Editing an antibody against the Peregrin bromodomain

The target was the bromodomain of human Peregrin: MQLTPFLILLRKTLEQLQEKDTGNIFSEPVPLSEVPDYLDHIKKPMDFFTMKQNLEAYRYLNFDDFEEDFNLIVSNCLKYNAKDTIFYRAAVRLREQGGAVLRQA

The starting binder was an antibody Fv: VH: QVQLQQSGPRLVRPSQTLSLTCAISGDSTFTSGKYWSWIRQSPSRGLEWLGRTSYATRFHNDYAVSVKSRITVNPDTSRNQFTLQLNSVTPEDTALYYCARLKLSRSPEKHYLEYWGQGTLVTVSS VL: QSALTQPASVSGSPGQSITISCTGTSSDVSDVLSMSWYQQHPDKAPKVLLYEVSKRASGVSSRFSGSKSGNTASLTISGLQAEDQADYHCSSLGFDFRLVFGGGTKLTVL

Structure prediction before any mutation:
């Protein structure tokens, strides 16, 4: 696949995934000033803004690498937050709805 | 401390646009995790969330289905305020209107409407 | 959008406990992220009491407690005092951060 049509597909897919985050809680990096211990638990932080930067810097050369970063948004949140928090529940829902988007792409 | 000060006309004629302003003081306003909302209250419907504006890389607006076709909520970063416009009003839009802020906190986790404006009673009548 | 049903009024005597219920529909439970309770005295804006069903907001007395069973959240006020006479509103927060309020409950302290 030529790079330009692939980037167009990734941009469209990223927009569709981000539409499922209707509260925009995964739009930006987790603020380390509010969560100073975050990096003790999370090896590779990820969010939709960072994914956009990676996409435009040509860091996704295949769909699996793109999907891996989306899965990090979810898995990081499930790992860091307790099950009885709104963040954990929001990540579970994003996994379900984002999974559907990725299967259609 | 955070204060929300409302202003706007108290009488609006049917079919016109209701416009209210919420001025914000004591807050570094349109940053991630803050949801700036309009809520109204009437005897027949109680409290009713109308919509919000929030910022996460860009401004995002979300509106209640019941008013989605008529409502606009606008942030104004230069004046540190946000506004409500409700078009084509009828007497059923008569209510006490509030602005309010929900701040999403991660540690400790918080997600409620902490600060409210003083309320503006708007009457829609000919 | 989902509706939240509260009793129109409840009453109690000073020193007693009362409970206010808030029931959503079963079809809307999967869309609710959090439940909160607000107190409103006459001519004043609502003030948060509880969020996430049972967590007290800063400065809220331990006389206010919350619980949930199925689709019903409950606010319990123990050691009822005259100043507890107010309107009480439940609220749900959706995954899209939209808010829904119940119809409100007027508490009378006799």

Numbering runs sequentially along each chain rather than following an antibody scheme. Binder residues are labelled heavy or light, and all others belong to the target.

The site combined loops and helices. Ile25, Val30, Val35, Ile86 and Phe87 offered a hydrophobic surface to CDR-H3. Around it lay acidic Glu28, Glu34, Asp37 and Asp84, a loop stretch from Thr22 to Asn24, and basic Arg89 and Arg93, which faced the light chain.

All structures were predicted, and every effect on binding was computed from their interfaces rather than measured. A script chose the edits, making each mutant from the running best, initially the starting design.

Mutant 1. Heavy T57G with light F97I reduced predicted binding. Heavy Thr57 had rested against target Glu28 and Phe49, whereas glycine kept only the backbone hydrogen bond to Glu28. Light Ile97 still touched Gly23 and Ile25. The missing threonine side chain was a plausible cause, although the edits were not separated.

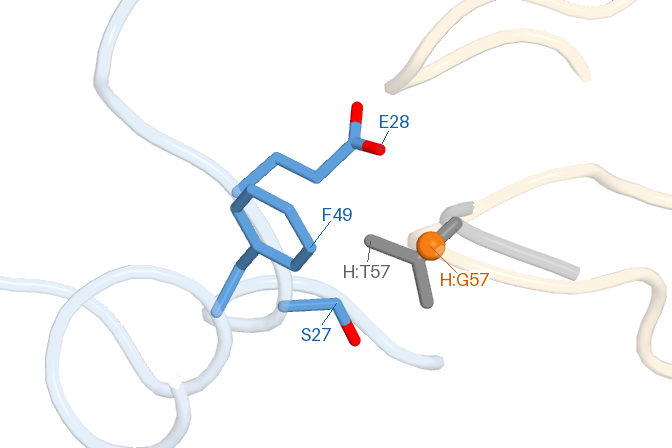
Heavy T57G near target Glu28 and Phe49, with the old side chain gray, the new residue orange and target residues blue. The close-ups each come from a single predicted structure, whose polar contacts are dashed; the description keeps to bonds found in a majority of the models.

Mutant 2. Heavy R106Y, E109I and H111N, together with light D31E, were expected to hurt. Heavy Arg106 and heavy Glu109 had hydrogen-bonded to the target backbone at Ile25 and Ile86, respectively. Their replacements lost those bonds, although the tyrosine reached Pro31 and Glu34. The other edited positions kept their partners, while light Glu52 lost its salt bridge to Arg89.

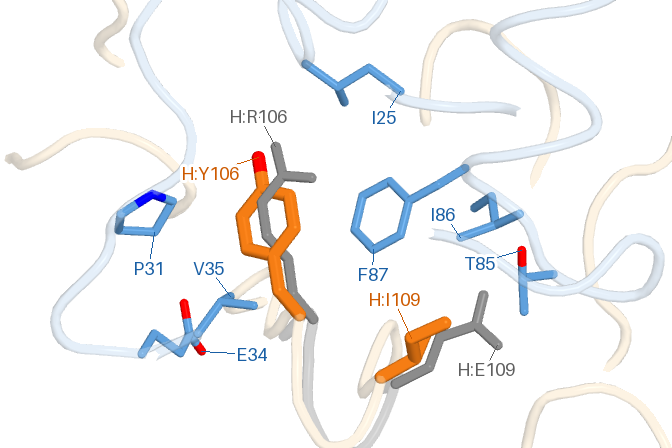
Heavy R106Y and E109I among target Ile25, Pro31, Glu34, Ile86 and Phe87.

Mutant 3. Light S30E left predicted binding essentially unchanged. The serine's backbone had hydrogen-bonded to target Arg93, while the glutamate only grazed Arg89. An acid might seem suited to these arginines, but no salt bridge formed here, and the edit was dropped.

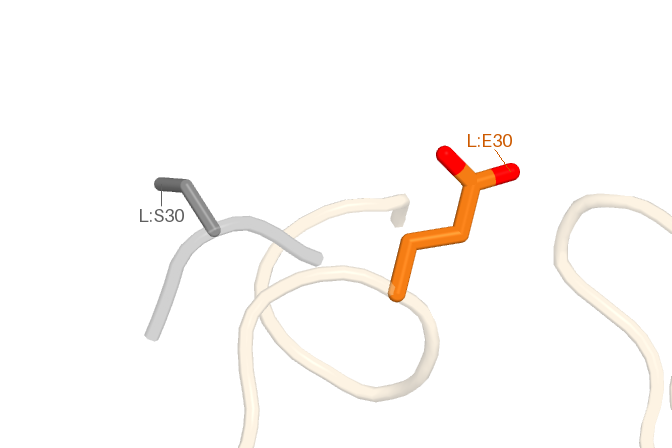
Light S30E, with the old binder overlaid on the new pose and no target residue near enough to draw.

Mutant 4. Heavy T57R, S105R and R106I plus light S30E were predicted to destabilize the complex severely. New salt bridges joined heavy Arg105 to Glu34 and light Glu30 to Arg89 and Arg93. Heavy Ile106 found hydrophobic neighbours, including Phe26 and Cys77, but could not reproduce arginine's hydrogen bond to the Ile25 backbone. The added charge pairs apparently failed to offset what the combination cost.

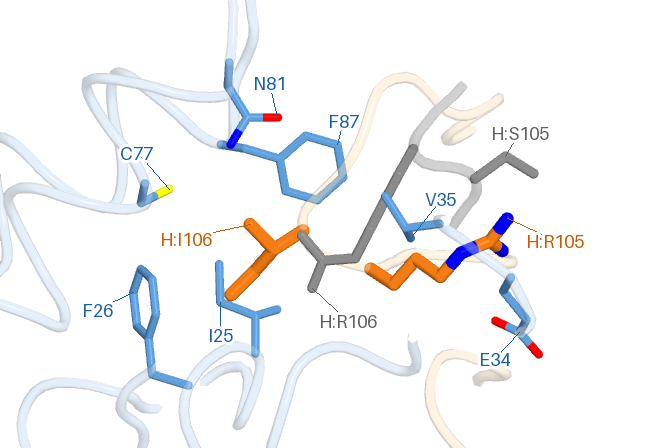
Heavy R106I and S105R near target Ile25, Phe26, Glu34 and Cys77, with the old binder overlaid on the new pose.

Mutant 5. Heavy S107K with light L99W slightly improved predicted binding, and this became the running best. Heavy Ser107 had only brushed Glu34, but the longer, positively charged lysine formed a salt bridge with Asp37. Neither residue at light 99 made a consistent target contact. The bridge was the more visible explanation, though an indirect contribution from tryptophan remained possible.

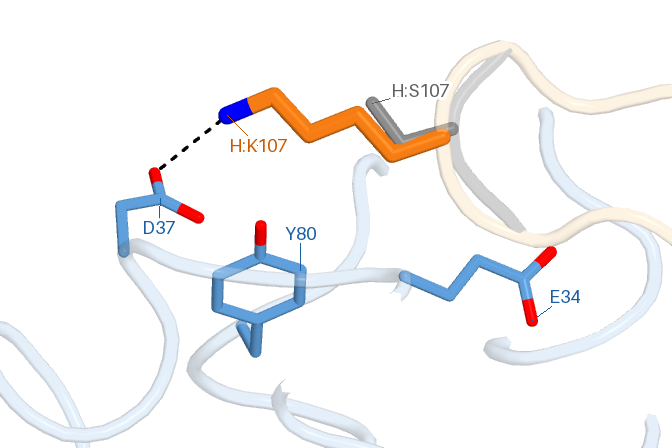
Heavy S107K beside target Glu34, Asp37 and Tyr80.

Mutant 6. Heavy H111N and light S30E were expected to make little difference, and were not kept. Heavy His111 had leaned on Ile86, which the smaller asparagine scarcely reached, and light Glu30 again only skimmed Arg89. The histidine contact seemed dispensable, perhaps because heavy Glu109 now lay against Ile86.

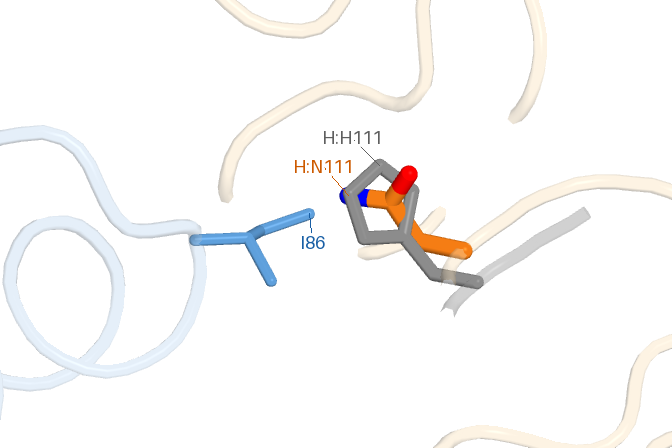
Heavy H111N next to target Ile86.

Mutant 7. With light S30E and V32L, predicted binding was about the same. Neither position engaged the target consistently before or after. Elsewhere, heavy Arg58 gained a salt bridge to Glu15 and heavy Ser105 lost a hydrogen bond to Glu34. Mutant 5 remained the running best.

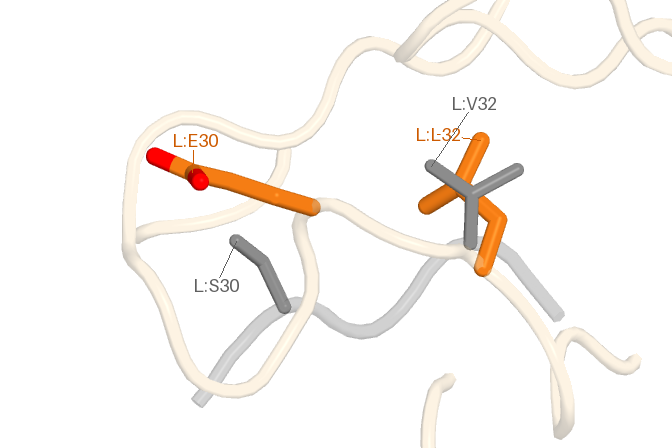
Light S30E and V32L, with the old binder superimposed on the new pose and no target residue within drawing range.

Mutant 8. Heavy H60Y, K107S and H111R with light V32L reduced predicted binding. Restoring serine at heavy 107 removed the Asp37 salt bridge, and heavy Arg111 lost histidine's contact with Ile86. Heavy Tyr60 hydrogen-bonded to Gln18 instead of Asn24. The result fitted a useful role for heavy Lys107 without isolating it.

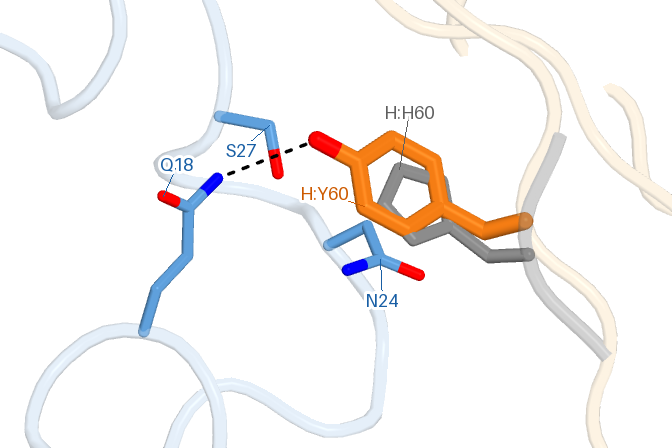
Heavy H60Y with target Gln18, Asn24 and Ser27.

Mutant 9. Heavy F59W and H111N plus light S30E and V32L were predicted to stabilize the complex, and all were carried forward. Their own contacts did not explain the gain: heavy Asn111 only grazed Phe87, and the others had no persistent target partner. The effect may have been indirect, since heavy Lys103 gained a salt bridge to Glu34 while light Leu33 and light Ser34 settled against Ile86.

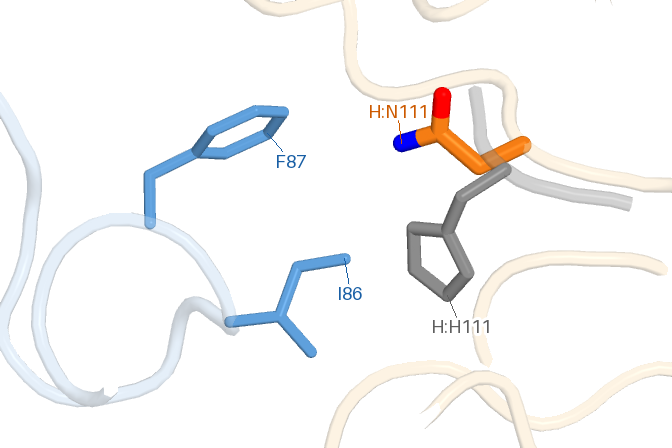
Heavy H111N near target Ile86 and Phe87.

Mutant 10. Heavy R106Y alone was expected to hurt. Tyrosine preserved the packing against Val35 and Phe87 and added Pro31, but lost the hydrogen bond to the Ile25 backbone. Arginine's long, flexible side chain can lie along hydrophobic groups while donating a hydrogen bond at its tip, a combination that probably suited this spot better than a rigid ring.

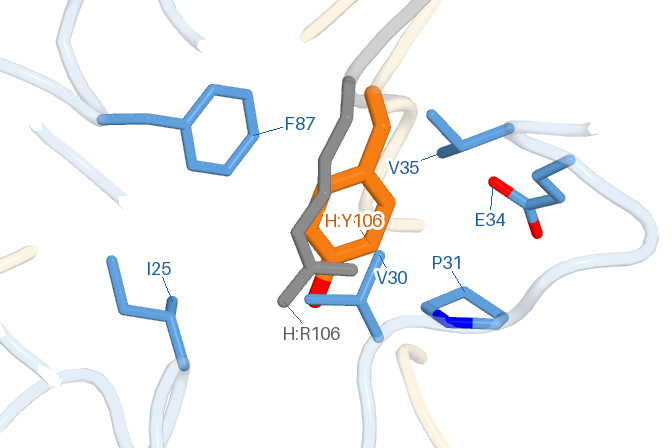
Heavy R106Y among target Ile25, Pro31, Val35 and Phe87.

Mutant 11. Heavy H60T and K103Y lowered predicted binding. Threonine retained both the hydrogen bond and the packing that histidine had made with Asn24. Heavy Tyr103, being uncharged, could not replace lysine's salt bridge to Glu34. That was a likely cost, though light-chain contacts with Ile86 and Arg89 also disappeared.

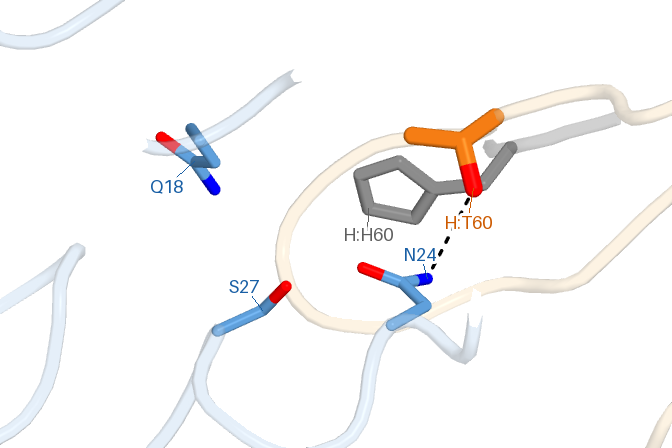
Heavy H60T beside target Gln18, Asn24 and Ser27.

Mutant 12. Heavy T57S was predicted to be roughly neutral, so threonine stayed. Serine maintained the backbone hydrogen bond to Glu28 and the packing against Glu28 and Phe49. It also added a hydrogen bond to Glu28, which may have gained little over bonding to water.

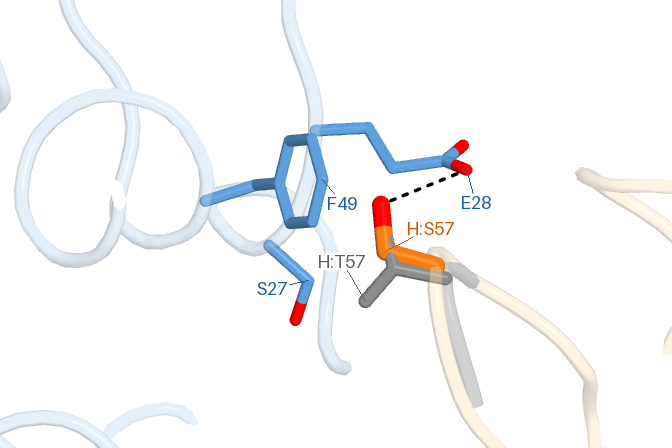
Heavy T57S with target Ser27, Glu28 and Phe49.

Mutant 13. Light L33E was predicted to destabilize the complex. Leucine had nestled against Asp84, Ile86 and Arg89. Glutamate retained only Asp84, bringing like charges together, and salt bridges from heavy Lys103 to Glu34 and light Asp31 to Arg89 vanished. Repulsion and lost hydrophobic packing probably both contributed.

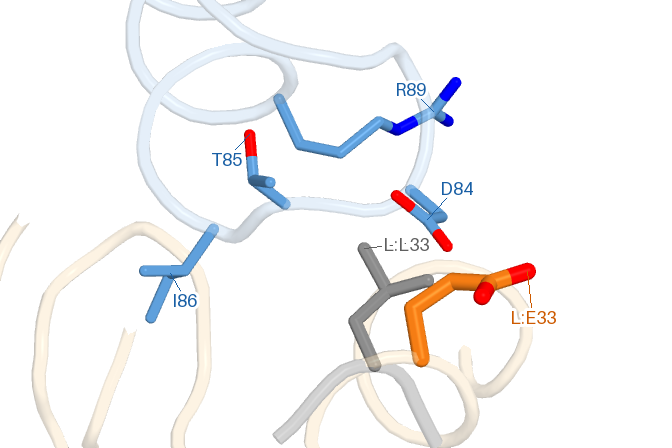
Light L33E near target Asp84, Ile86 and Arg89.

Mutant 14. Heavy H60Y with heavy L104Y left predicted binding about level, and neither was retained. Heavy Tyr60 again switched the hydrogen bond from Asn24 to Gln18, while heavy Tyr104 kept leucine's Phe87 contact and added Ile25. Losses elsewhere, including light-chain packing against Ile86, may have cancelled any benefit.

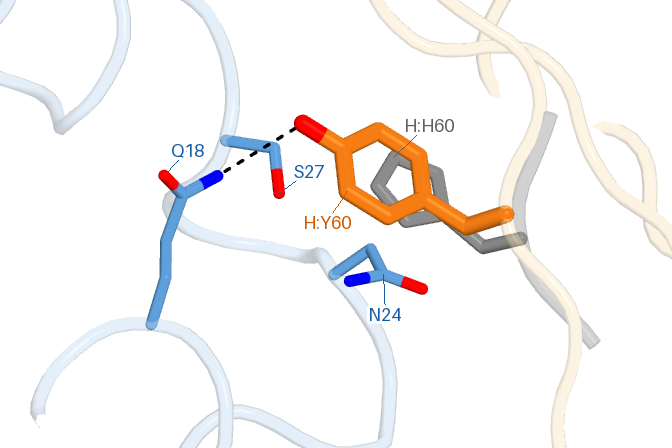
Heavy H60Y alongside target Gln18, Asn24 and Ser27.

Mutant 15. Light F97I improved predicted binding and gave a new running best. Phenylalanine had touched Gly23, Ile25, Ile86 and Phe87, whereas isoleucine touched only Gly23 and Ile25. The contacts alone did not explain the gain, though the smaller side chain may have fitted more comfortably. This pointed toward heavy T57G as the problem in mutant 1, with the caveat that the surrounding sequence had since changed.

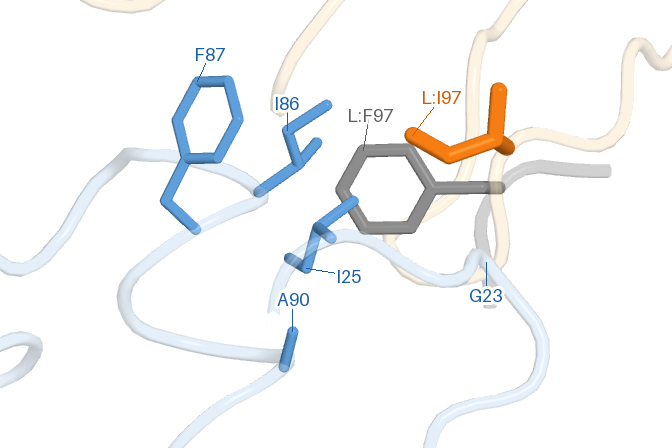
Light F97I among target Gly23, Ile25, Ile86 and Phe87.

Mutant 16. Light L93V and F95Q together were expected to hurt. Light Val93 still reached Ile86, but light Gln95 gave up phenylalanine's contacts with Ile86 and Arg89, keeping Ala90 and Arg93. A broad aromatic ring probably covered this helix face better than a polar amide, although the shorter valine could have contributed.

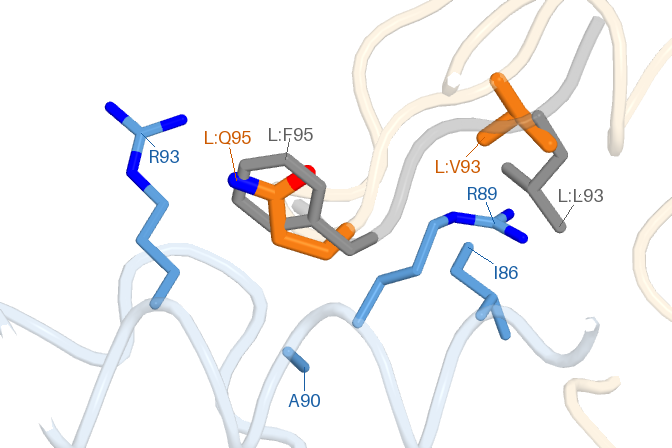
Light F95Q and L93V beside target Ile86, Arg89, Ala90 and Arg93.

Mutant 17. After heavy T57N, predicted binding was effectively unchanged, and the running best stood. Like threonine and serine, asparagine lay against Glu28 and Phe49 and hydrogen-bonded to Glu28 through its backbone. The position seemed tolerant of small polar side chains.

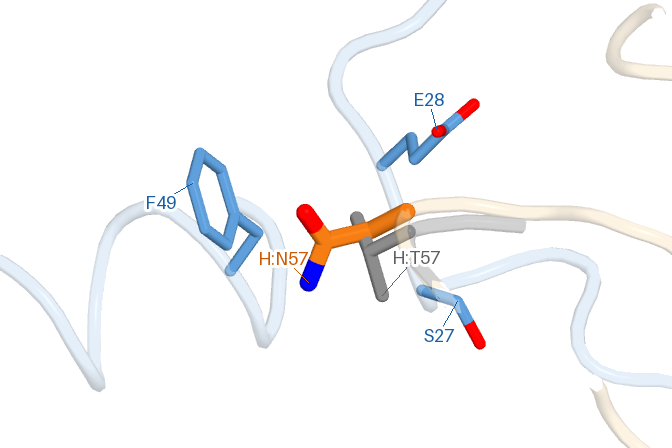
Heavy T57N near target Ser27, Glu28 and Phe49.

Mutant 18. Heavy H60L, R106W and E109L with light L93T sharply reduced predicted binding. Heavy Trp106 spread across Ile25, Val30, Pro31, Val35 and Phe87 but lacked arginine's bond to the Ile25 backbone. Heavy Leu60 lost the Asn24 hydrogen bond, heavy Leu109 met Ile86 and Phe87 instead of Thr85, and light Thr93 nearly let go of Ile86. Wider hydrophobic contact apparently could not compensate for these combined losses.

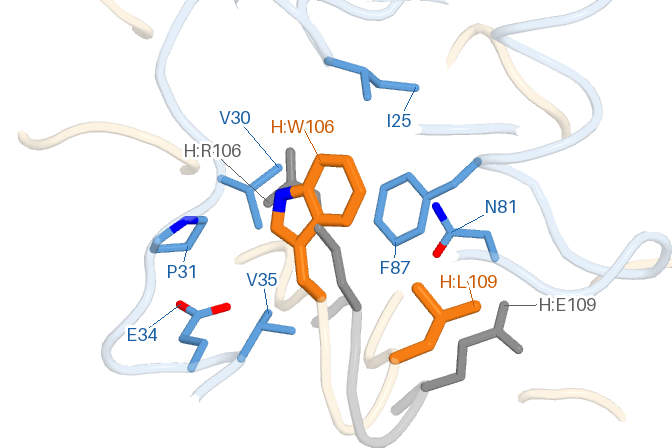
Heavy R106W and E109L among target Ile25, Val30, Pro31, Val35 and Phe87.

The overall best was mutant 15, with a confidently modelled interface and predicted binding greatly improved over the start. It carried heavy F59W, S107K and H111N, and light S30E, V32L, F97I and L99W.

Its sequence was: VH: QVQLQQSGPRLVRPSQTLSLTCAISGDSTFTSGKYWSWIRQSPSRGLEWLGRTSYATRWHNDYAVSVKSRITVNPDTSRNQFTLQLNSVTPEDTALYYCARLKLSRKPEKNYLEYWGQGTLVTVSS VL: QSALTQPASVSGSPGQSITISCTGTSSDVEDLLSMSWYQQHPDKAPKVLLYEVSKRASGVSSRFSGSKSGNTASLTISGLQAEDQADYHCSSLGFDIRWVFGGGTKLTVL

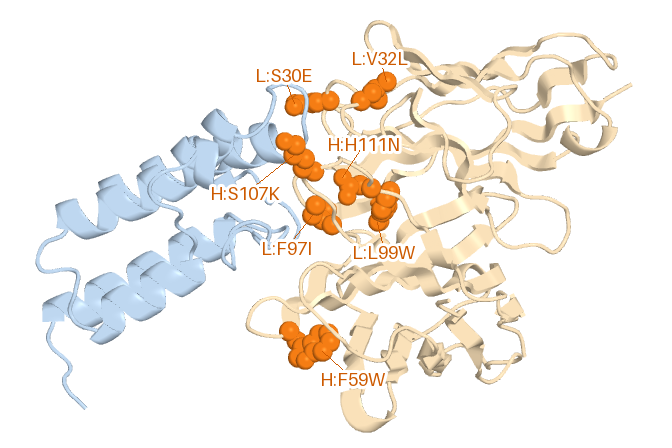
The whole final complex, with the target pale blue, the binder pale orange and side chains that differ from the start as orange spheres.

The predictions favored a CDR-H3 with well-placed basic side chains. Heavy Arg106 hydrogen-bonded to the Ile25 backbone while resting on Phe87. Every mutant that replaced it lost that bond and had reduced predicted binding, though only tyrosine was tested alone. Lysines at heavy 103 and 107 paired with Glu34 and Asp37, with support for both coming from combined edits. In CDR-H2, a small polar residue suited heavy 57 beside Glu28 and Phe49, and heavy His60 supplied a hydrogen bond to Asn24.

On the light chain, the predictions favored hydrophobic cover for Ile86 and its helix, provided by leucines at light 33 and 93 and phenylalanine at light 95. Isoleucine was preferred to phenylalanine at light 97, against Gly23 and Ile25. Light Glu30 and light Asp31 paired with Arg89 in the final model, although light S30E alone was neutral.

The changes to avoid, on these predictions, were placing an acid beside target Asp84, trading heavy Arg106 for a ring or a hydrophobic side chain, and probably stripping heavy 57 to glycine or making light 95 polar. Extra contacts alone were a poor guide to improved predicted binding.